# A minibinder against a Hathewaya sensory transduction regulator

The binder covered a largely helical surface of its target, a bacterial sensory transduction regulator from Hathewaya, and reached onto a neighbouring strand. It was an 88-residue minibinder that met this surface mainly through one helix and its second strand.

Target sequence, possibly a single domain of the protein: MKKVDIFESFIVEKEIEDAFEKAVQDDVHYYKSVFQNQFGNFEYCVIIYPTPVVEVITKVIDLTGHKAISKALETINEFNMRSKGIKYYIDKRNNVSVTYEFVGSDEEFDPDKVLGTALAYFKAMEKDMAELMIILEKEKSKVTN

Starting binder: MRRRRLSKNQVTVTVALRDGDGNEETLLVFTIKKSRAWRRTREFIRDMIRYFREFAGVDDDDVFFAVFLDEDGNVLDELIVDFDDDDD

Co-folded model of the target and the binder:
């Protein structure tokens, strides 16, 4: 049974299929939903690749219009050095993104655990988001070039 | 933030925690189909709460709960999970 079939059976069995919007492109399967934290509502996506990889990804801060991309990169590098299990990066559209990744066989794939662990990490990242927002606000207040 | 539109055959689920001081914090909001009992969805929510307990460093006094709301905001059901019952 393939990971896509396992995930789809899981959301049907748990009666949570309406929580997800589905898309497919180039044999990559996307399941979009939402989570909430103190900063608002965020879309996240479960991405099931044709490789052994499953990602759970969210975009947490839009840096468009900020002059502090370099400082944001420094800050998320610090987050990556101290965090376990998640990765921060700035995408080509200047969003700070966070990803949780499972790599393994179809037999090893537990969608309940993968999804639950990812969402728990997204809750725990509130402290990192608060730190980053403070730093970005400080950079707005400074003389910039 | 835009809310998702809710049809009459859909329900909003909010999963949240309440700390020992009575402060409430929302963890998840998602949409499901109306059901008579949501037994499987309640299992999923309990599993999610277990993962939150493992990673969030929660206090023994924290209470996790879920509320099932219709399109008008009426409470159709709820689930309460209390850490105090079994810490062993």
């Amino acid at each position: 049974m393939k990971k896509v079939d396992i995930f789809e059976s899981f959301i049907v069995e748990k009666e949570i299929e309406d929580a997800f919007e589905k898309a497919v492109q180039d044999d990559v399967h996307y399941y979009k939903s939402v989570f909430q934290n103190q900063f608002g509502n965020f879309e996240y996506c479960v991405i099931i690749y044709p490789t052994p990889v499953v990602e759970v990804i969210t975009k947490v801060i839009d840096l468009t219009g900020h002059k502090a991309i370099s400082k944001a990169l420094e800050t998320i590098n610090e987050f990556n050095m101290r965090s376990k299990g998640i990765k921060y990066y700035i995408d080509k559209r200047n969003n700070v993104s966070v990803t949780y990744e499972f790599v393994g066989s179809d037999e090893e794939f537990d969608p309940d655990k993968v999804l639950g662990t990812a969402l728990a990490y997204f809750k725990a990242m509130e402290k990192d988001m608060a730190e980053l927002m403070i730093i970005l606000e400080k950079e707005k207040s400074k003389v910039t070039n | 933030m835009r809310r998702r539109r809710l049809s009459k055959n859909q329900v909003t689920v909010t999963v949240a925690l309440r700390d020992g001081d009575g402060n409430e914090e929302t963890l998840l909001v998602f949409t499901i189909k109306k059901s008579r009992a949501w037994r499987r969805t309640r299992e999923f929510i309990r599993d999610m709460i277990r993962y939150f307990r493992e990673f969030a460093g929660v206090d023994d006094d924290d209470v996790f709960f879920a509320v099932f709301l219709d399109e008008d905001g009426n409470v159709l059901d709820e689930l309460i999970v209390d850490f105090d019952d079994d810490d062993d």

All structures and changes in binding came from computational modelling of the interface, and none was measured. Each variant was built on the current lead, initially the starting binder, and compared with it. Substitutions always refer to the binder.

## The binder's helix and the loop before it

With Arg40Glu and Asp47Leu, the binder was predicted to bind far less avidly. Both sat in the helix, where Arg40 had formed a salt bridge with target Glu13 and Asp47 had lain against the like-charged target Asp112. The variant could not be placed reliably on the target. A glutamate facing Glu13 could have turned attraction into repulsion, but the two effects were not separated.

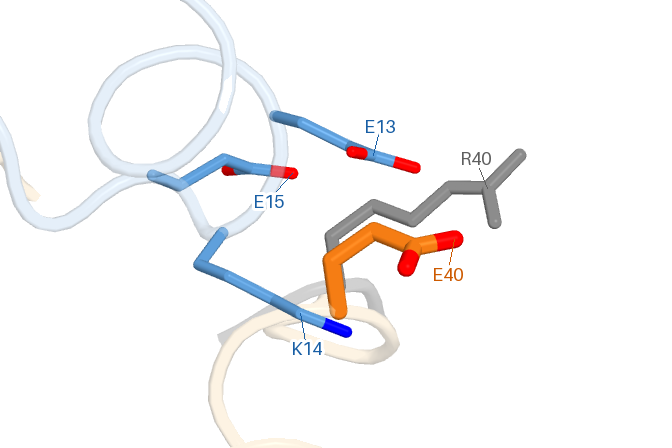
Arg40Glu beside target Glu13, Lys14 and Glu15, with the old side chain gray, the new one orange and target residues blue. Dashes in these pictures mark polar contacts in a single prediction; the text goes by what most predictions agree on, which may be fewer bonds.

The next variant carried Phe44Lys; predicted affinity fell sharply relative to the current lead. The helix's Phe44 had nestled among target Phe10, Lys14, Ile16 and Leu115, and with lysine no dependable binding arrangement emerged. Putting a charge into this mostly nonpolar pocket, next to another lysine, probably cost a hydrophobic anchor.

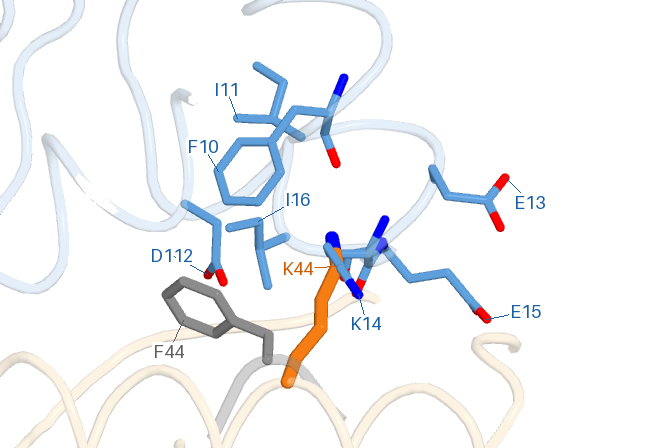
Phe44Lys, laid onto the earlier design's pose, with target Phe10, Lys14 and Ile16 among the residues drawn.

Met48Ser with Phe52Arg was set against the current lead, and its computed binding was far inferior. Further along the helix, Met48 had covered target Gly116 and Leu119, and Phe52 had covered Leu119, Ala120 and Lys123. The model found no convincing complex. Serine is small and polar, and arginine would bring positive charge near Lys123, so either could have spoiled this hydrophobic patch.

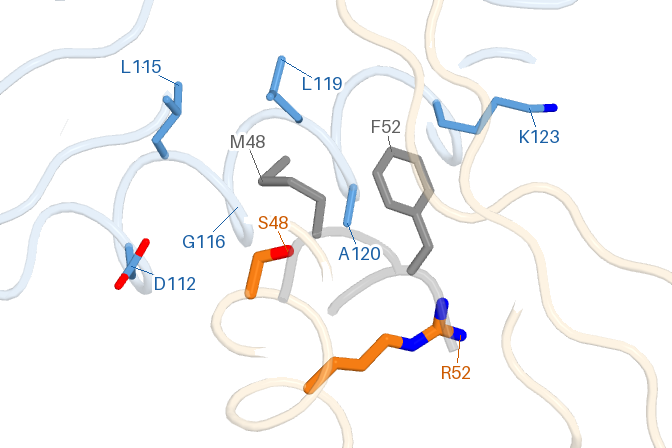
Met48Ser and Phe52Arg with target Gly116, Leu119, Ala120 and Lys123.

With Arg40Val alone, the binder was expected to hold the target much less tightly. Arginine had rested against target Glu13 and Lys14, whereas the valine variant had no trustworthy docked position. The missing salt bridge might have mattered, as might the fit of a side chain that branches close to the backbone and is poorly suited to helices.

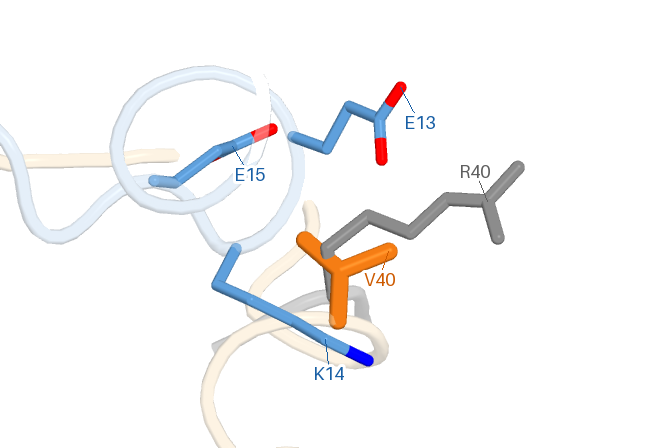
Arg40Val near target Glu13, Lys14 and Glu15.

Another variant combined Ser35Lys and Arg40Gly; predicted affinity increased, and it became the current lead. In the loop, Ser35 had only grazed target Glu15, but Lys35 formed a salt bridge with it. Gly40 gave up arginine's contacts and hydrogen-bonded to Glu15 through its backbone. Binder Arg39 and Thr41 also gained hydrogen bonds to Glu15, although binder Glu43 came close to the like-charged target Glu13.

Arginine was therefore dispensable, at least alongside Lys35. Glycine may have let the helix settle around Glu15 in a way valine could not, but the credit belonged to the pair.

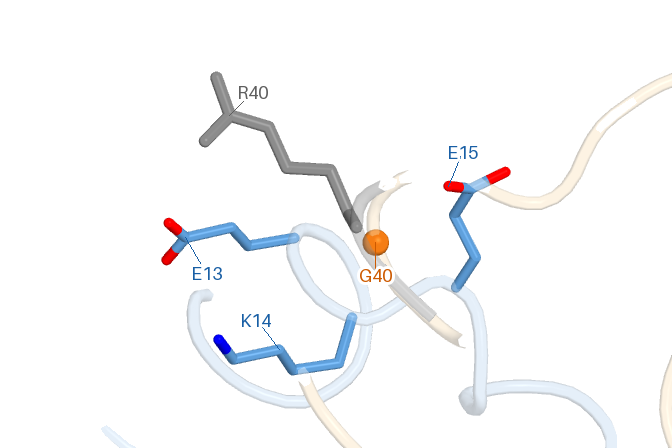
Arg40Gly near target Glu13, Lys14 and Glu15.

## The second strand and the N-terminus

Met1Phe with Phe30Trp was compared with the new lead, and its modelled binding was much weaker. The terminal Met1 had brushed target Asn41, while Phe1 made no lasting contact. On the strand, Trp30 pressed against target Ile16 and Ala19, which Phe30 had met only lightly, and binder Met48 gained contact with target Leu119. These closer contacts did not explain the loss.

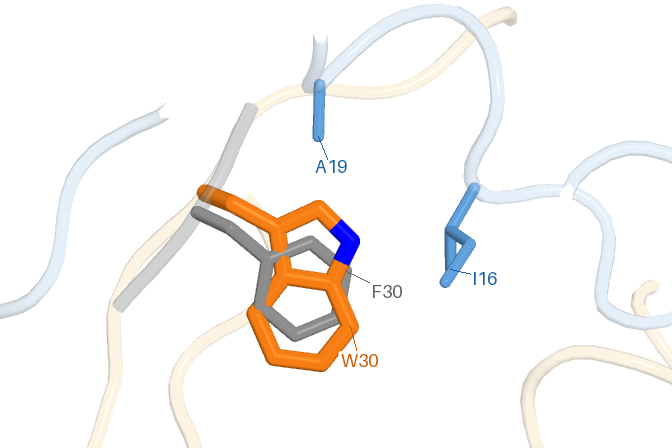
Phe30Trp beside target Ile16 and Ala19.

With Ile32Val, the binder was predicted to bind more avidly, and this variant became the current lead. Valine, which suits strands well, kept isoleucine's contact with target Ile16. Next door, binder Lys33 gained a salt bridge with target Asp18, while binder Thr26 lost a backbone hydrogen bond to target Lys123. Trimming one carbon may have let the strand sit better against the acidic patch.

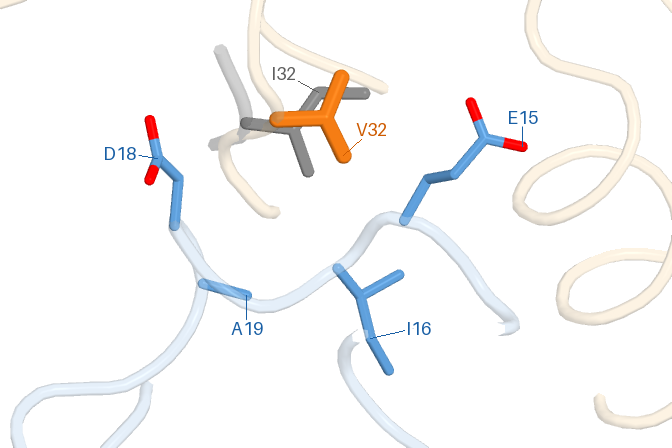
Ile32Val with target Glu15, Ile16, Asp18 and Ala19.

A further variant paired Val29Thr with Thr31Leu; computed affinity roughly matched the current lead, which was retained. Thr29 hydrogen-bonded to target Gln36, where valine had simply rested. Leu31 kept the backbone hydrogen bond with target Ala19 and added contact with Asp18. Other contacts formed, including a backbone bond from binder Leu27 to Gln36, but binder Val32 left target Ile16 and binder Glu25 stopped leaning on target Lys123. Gains and losses may have cancelled.

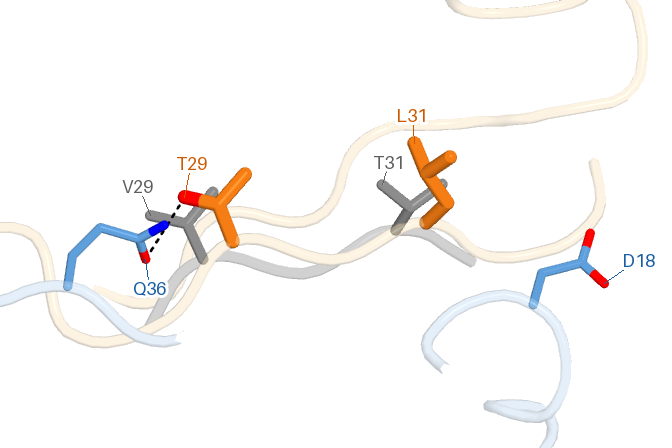
Thr31Leu and Val29Thr with target Asp18 and Gln36.

## Along the helix

Gly40Pro with Phe55Leu was set against the current lead, and predicted binding was essentially indistinguishable, so neither was carried forward. Pro40 traded glycine's backbone hydrogen bond for contact with target Lys14 and Glu15. Proline lacks an amide hydrogen but often fits near the start of a helix. Leu55 covered target Thr117, Ala120 and Tyr121 as phenylalanine had, suggesting that this patch did not require an aromatic ring.

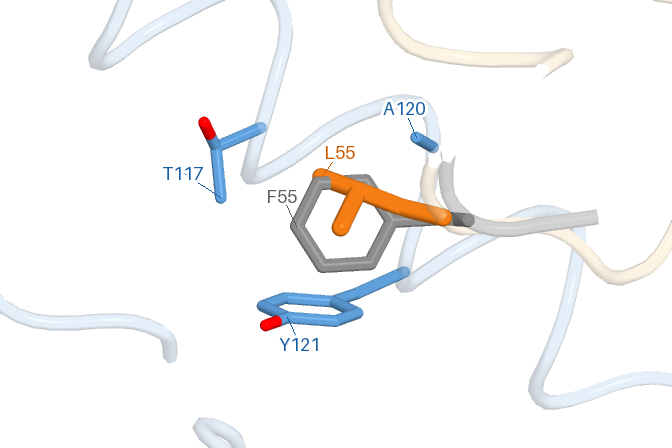
Phe55Leu against target Thr117, Ala120 and Tyr121.

With Thr41Tyr, the binder was expected to bind far less avidly. Thr41 had used its backbone to bond with that of target Lys14, and its hydroxyl to reach the backbone of Lys14 and Glu15. With tyrosine, the model could not settle on a bound position. The large ring probably could not fit where the two chains approached so closely.

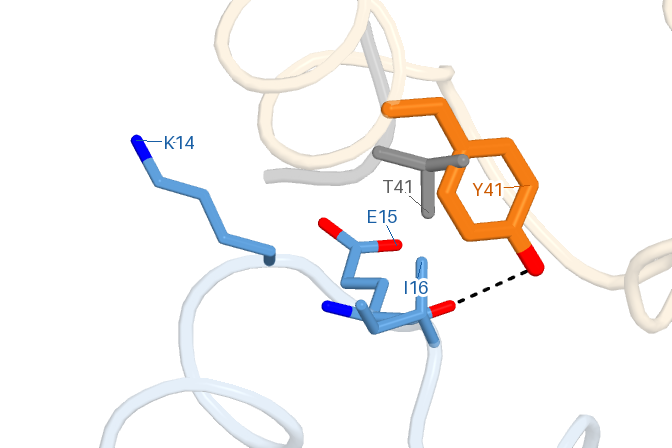
Thr41Tyr beside target Lys14, Glu15 and Ile16.

The following variant carried Thr41Val and Tyr51His; predicted affinity dropped steeply. Val41 kept the backbone bond with target Lys14 and touched Glu15, but had no hydroxyl to make threonine's side-chain bonds. His51 stayed against target Asp112 and Lys113 and hydrogen-bonded to Asp112, while losing tyrosine's contact with Gly116. Either change could have contributed.

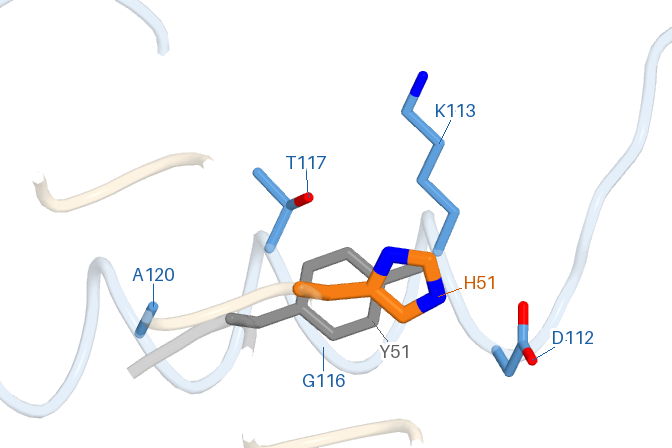
Tyr51His with target Asp112, Lys113 and Gly116.

Met1Gly with Tyr51His was weighed against the current lead, and its computed binding was inferior. Neither residue at position 1 held a steady contact. His51 now kept tyrosine's contacts with target Asp112, Lys113 and Gly116 and added hydrogen bonds to Asp112, so the contacts offered no clear explanation. Histidine, being smaller and more polar, was the likelier cause, although it was never tried alone. The steeper drop in the previous variant hinted that Thr41Val had carried its own cost.

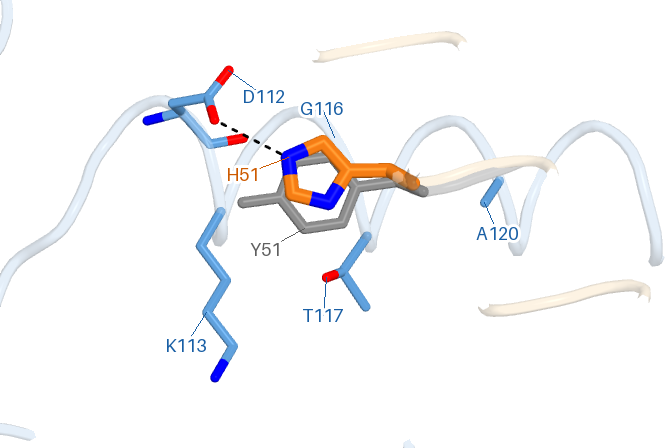
Tyr51His near target Asp112, Lys113, Gly116 and Ala120.

## Across the strands, loops and helix

With Leu28Phe and Thr31Trp, both on the second strand, the binder was predicted to bind much less avidly. Phe28 met target Leu119 as leucine had. Trp31 lay against target Val34 and lost the backbone hydrogen bond with Ala19, which Leu31 had preserved. Binder Phe30 also left Ala19, and binder Phe52 left Leu119. The added bulk may have levered the strand out of place, though neither substitution was isolated.

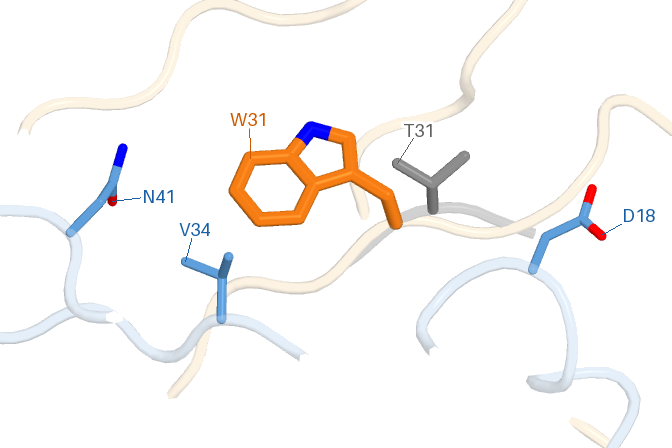
Thr31Trp with target Asp18, Val34 and Asn41.

Another variant carried Arg3Leu in the N-terminal loop; modelled affinity about matched the current lead, and it was not adopted. Arg3 had only skimmed target Asp18 and Ala19, and leucine made no persistent contact. This position apparently contributed little.

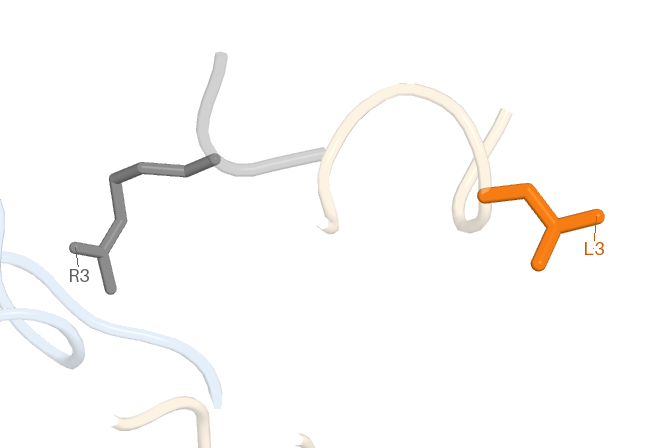
Arg3Leu, with the old binder laid onto the new pose and no target residue close enough to be drawn.

Lys35Arg with Phe52Tyr was set against the current lead, and its predicted binding was far inferior. In the loop, Arg35 still touched target Glu15 but lost the salt bridge. In the helix, Tyr52 kept target Ala120 and Lys123 but lost Leu119. Binder Thr31's backbone bond with target Ala19 and binder Met48's contact with target Gly116 also disappeared. Arginine's different geometry or tyrosine's added hydroxyl could each have shifted the fit.

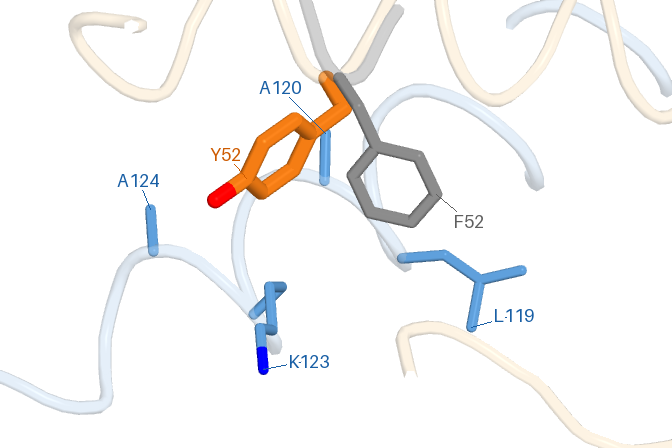
Phe52Tyr with target Leu119, Ala120, Lys123 and Ala124.

With Lys33Ser, the binder was expected to bind far more weakly. From the second strand, Lys33 had formed salt bridges with target Glu17 and Asp18, whereas serine managed only a hydrogen bond to Asp18. A short, neutral side chain apparently could not replace a long, positive one beside these acids.

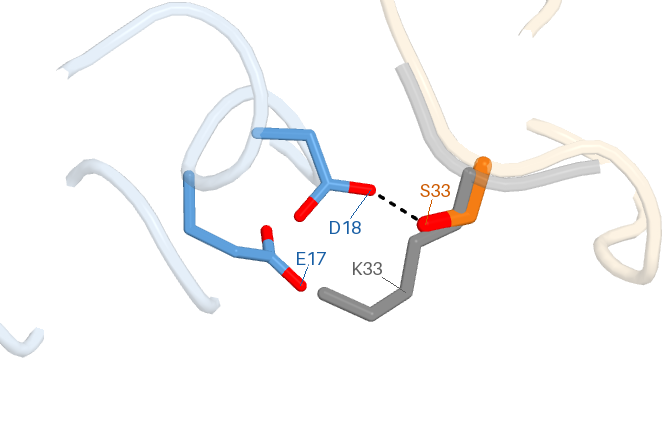
Lys33Ser beside target Glu17 and Asp18.

A variant on the first strand carried Gln10Asn; predicted affinity decreased. Gln10 had hydrogen-bonded to target Asp18, and asparagine, one carbon shorter, probably fell out of reach, since it made no steady contact. Binder Thr26 regained its backbone bond to target Lys123, as it had in several other unfavored variants, without making up the loss.

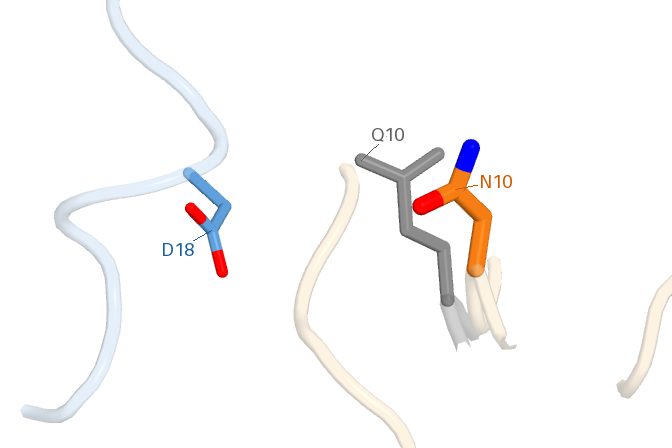
Gln10Asn near target Asp18.

## The assembled interface

The best design overall carried Ser35Lys, Arg40Gly and Ile32Val. It was predicted to bind far better than the starting binder, with a confidently modelled interface.

Final binder: MRRRRLSKNQVTVTVALRDGDGNEETLLVFTVKKKRAWRGTREFIRDMIRYFREFAGVDDDDVFFAVFLDEDGNVLDELIVDFDDDDD

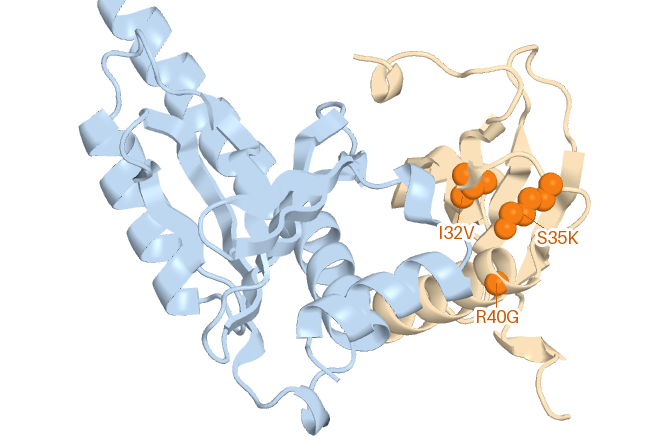
The final complex, with the target pale blue, the binder pale orange and side chains that differ from the start as orange spheres.

## What this target wants

The predictions favored a hydrophobic helix face, with binder Phe44 in the pocket formed by target Phe10, Ile16 and Leu115. Binder Met48, Tyr51, Phe52 and Phe55 continued along the target helix from Asp112 to Lys123. Leucine appeared acceptable at position 55, while more polar replacements at 48, 51 and 52 fared poorly, always in paired substitutions.

At the target's acidic patch, the predictions favored long side chains with complementary charge or hydrogen bonding: binder Lys33 for Glu17 and Asp18, Gln10 for Asp18, and Lys35 for Glu15. Where the backbones approached, they favored a compact, hydroxyl-bearing Thr41 and Gly40, with proline a possible alternative at 40. On the strand they preferred Val32 to isoleucine, and the lead kept Thr31's backbone bond with target Ala19.

The clearest changes to avoid, by these predictions, were lysine at 44, tyrosine at 41, valine at 40 in the starting background, and shortening Lys33 or Gln10. Variants with larger aromatic residues on the second strand were also disfavored, and added contacts alone did not guarantee better predicted binding.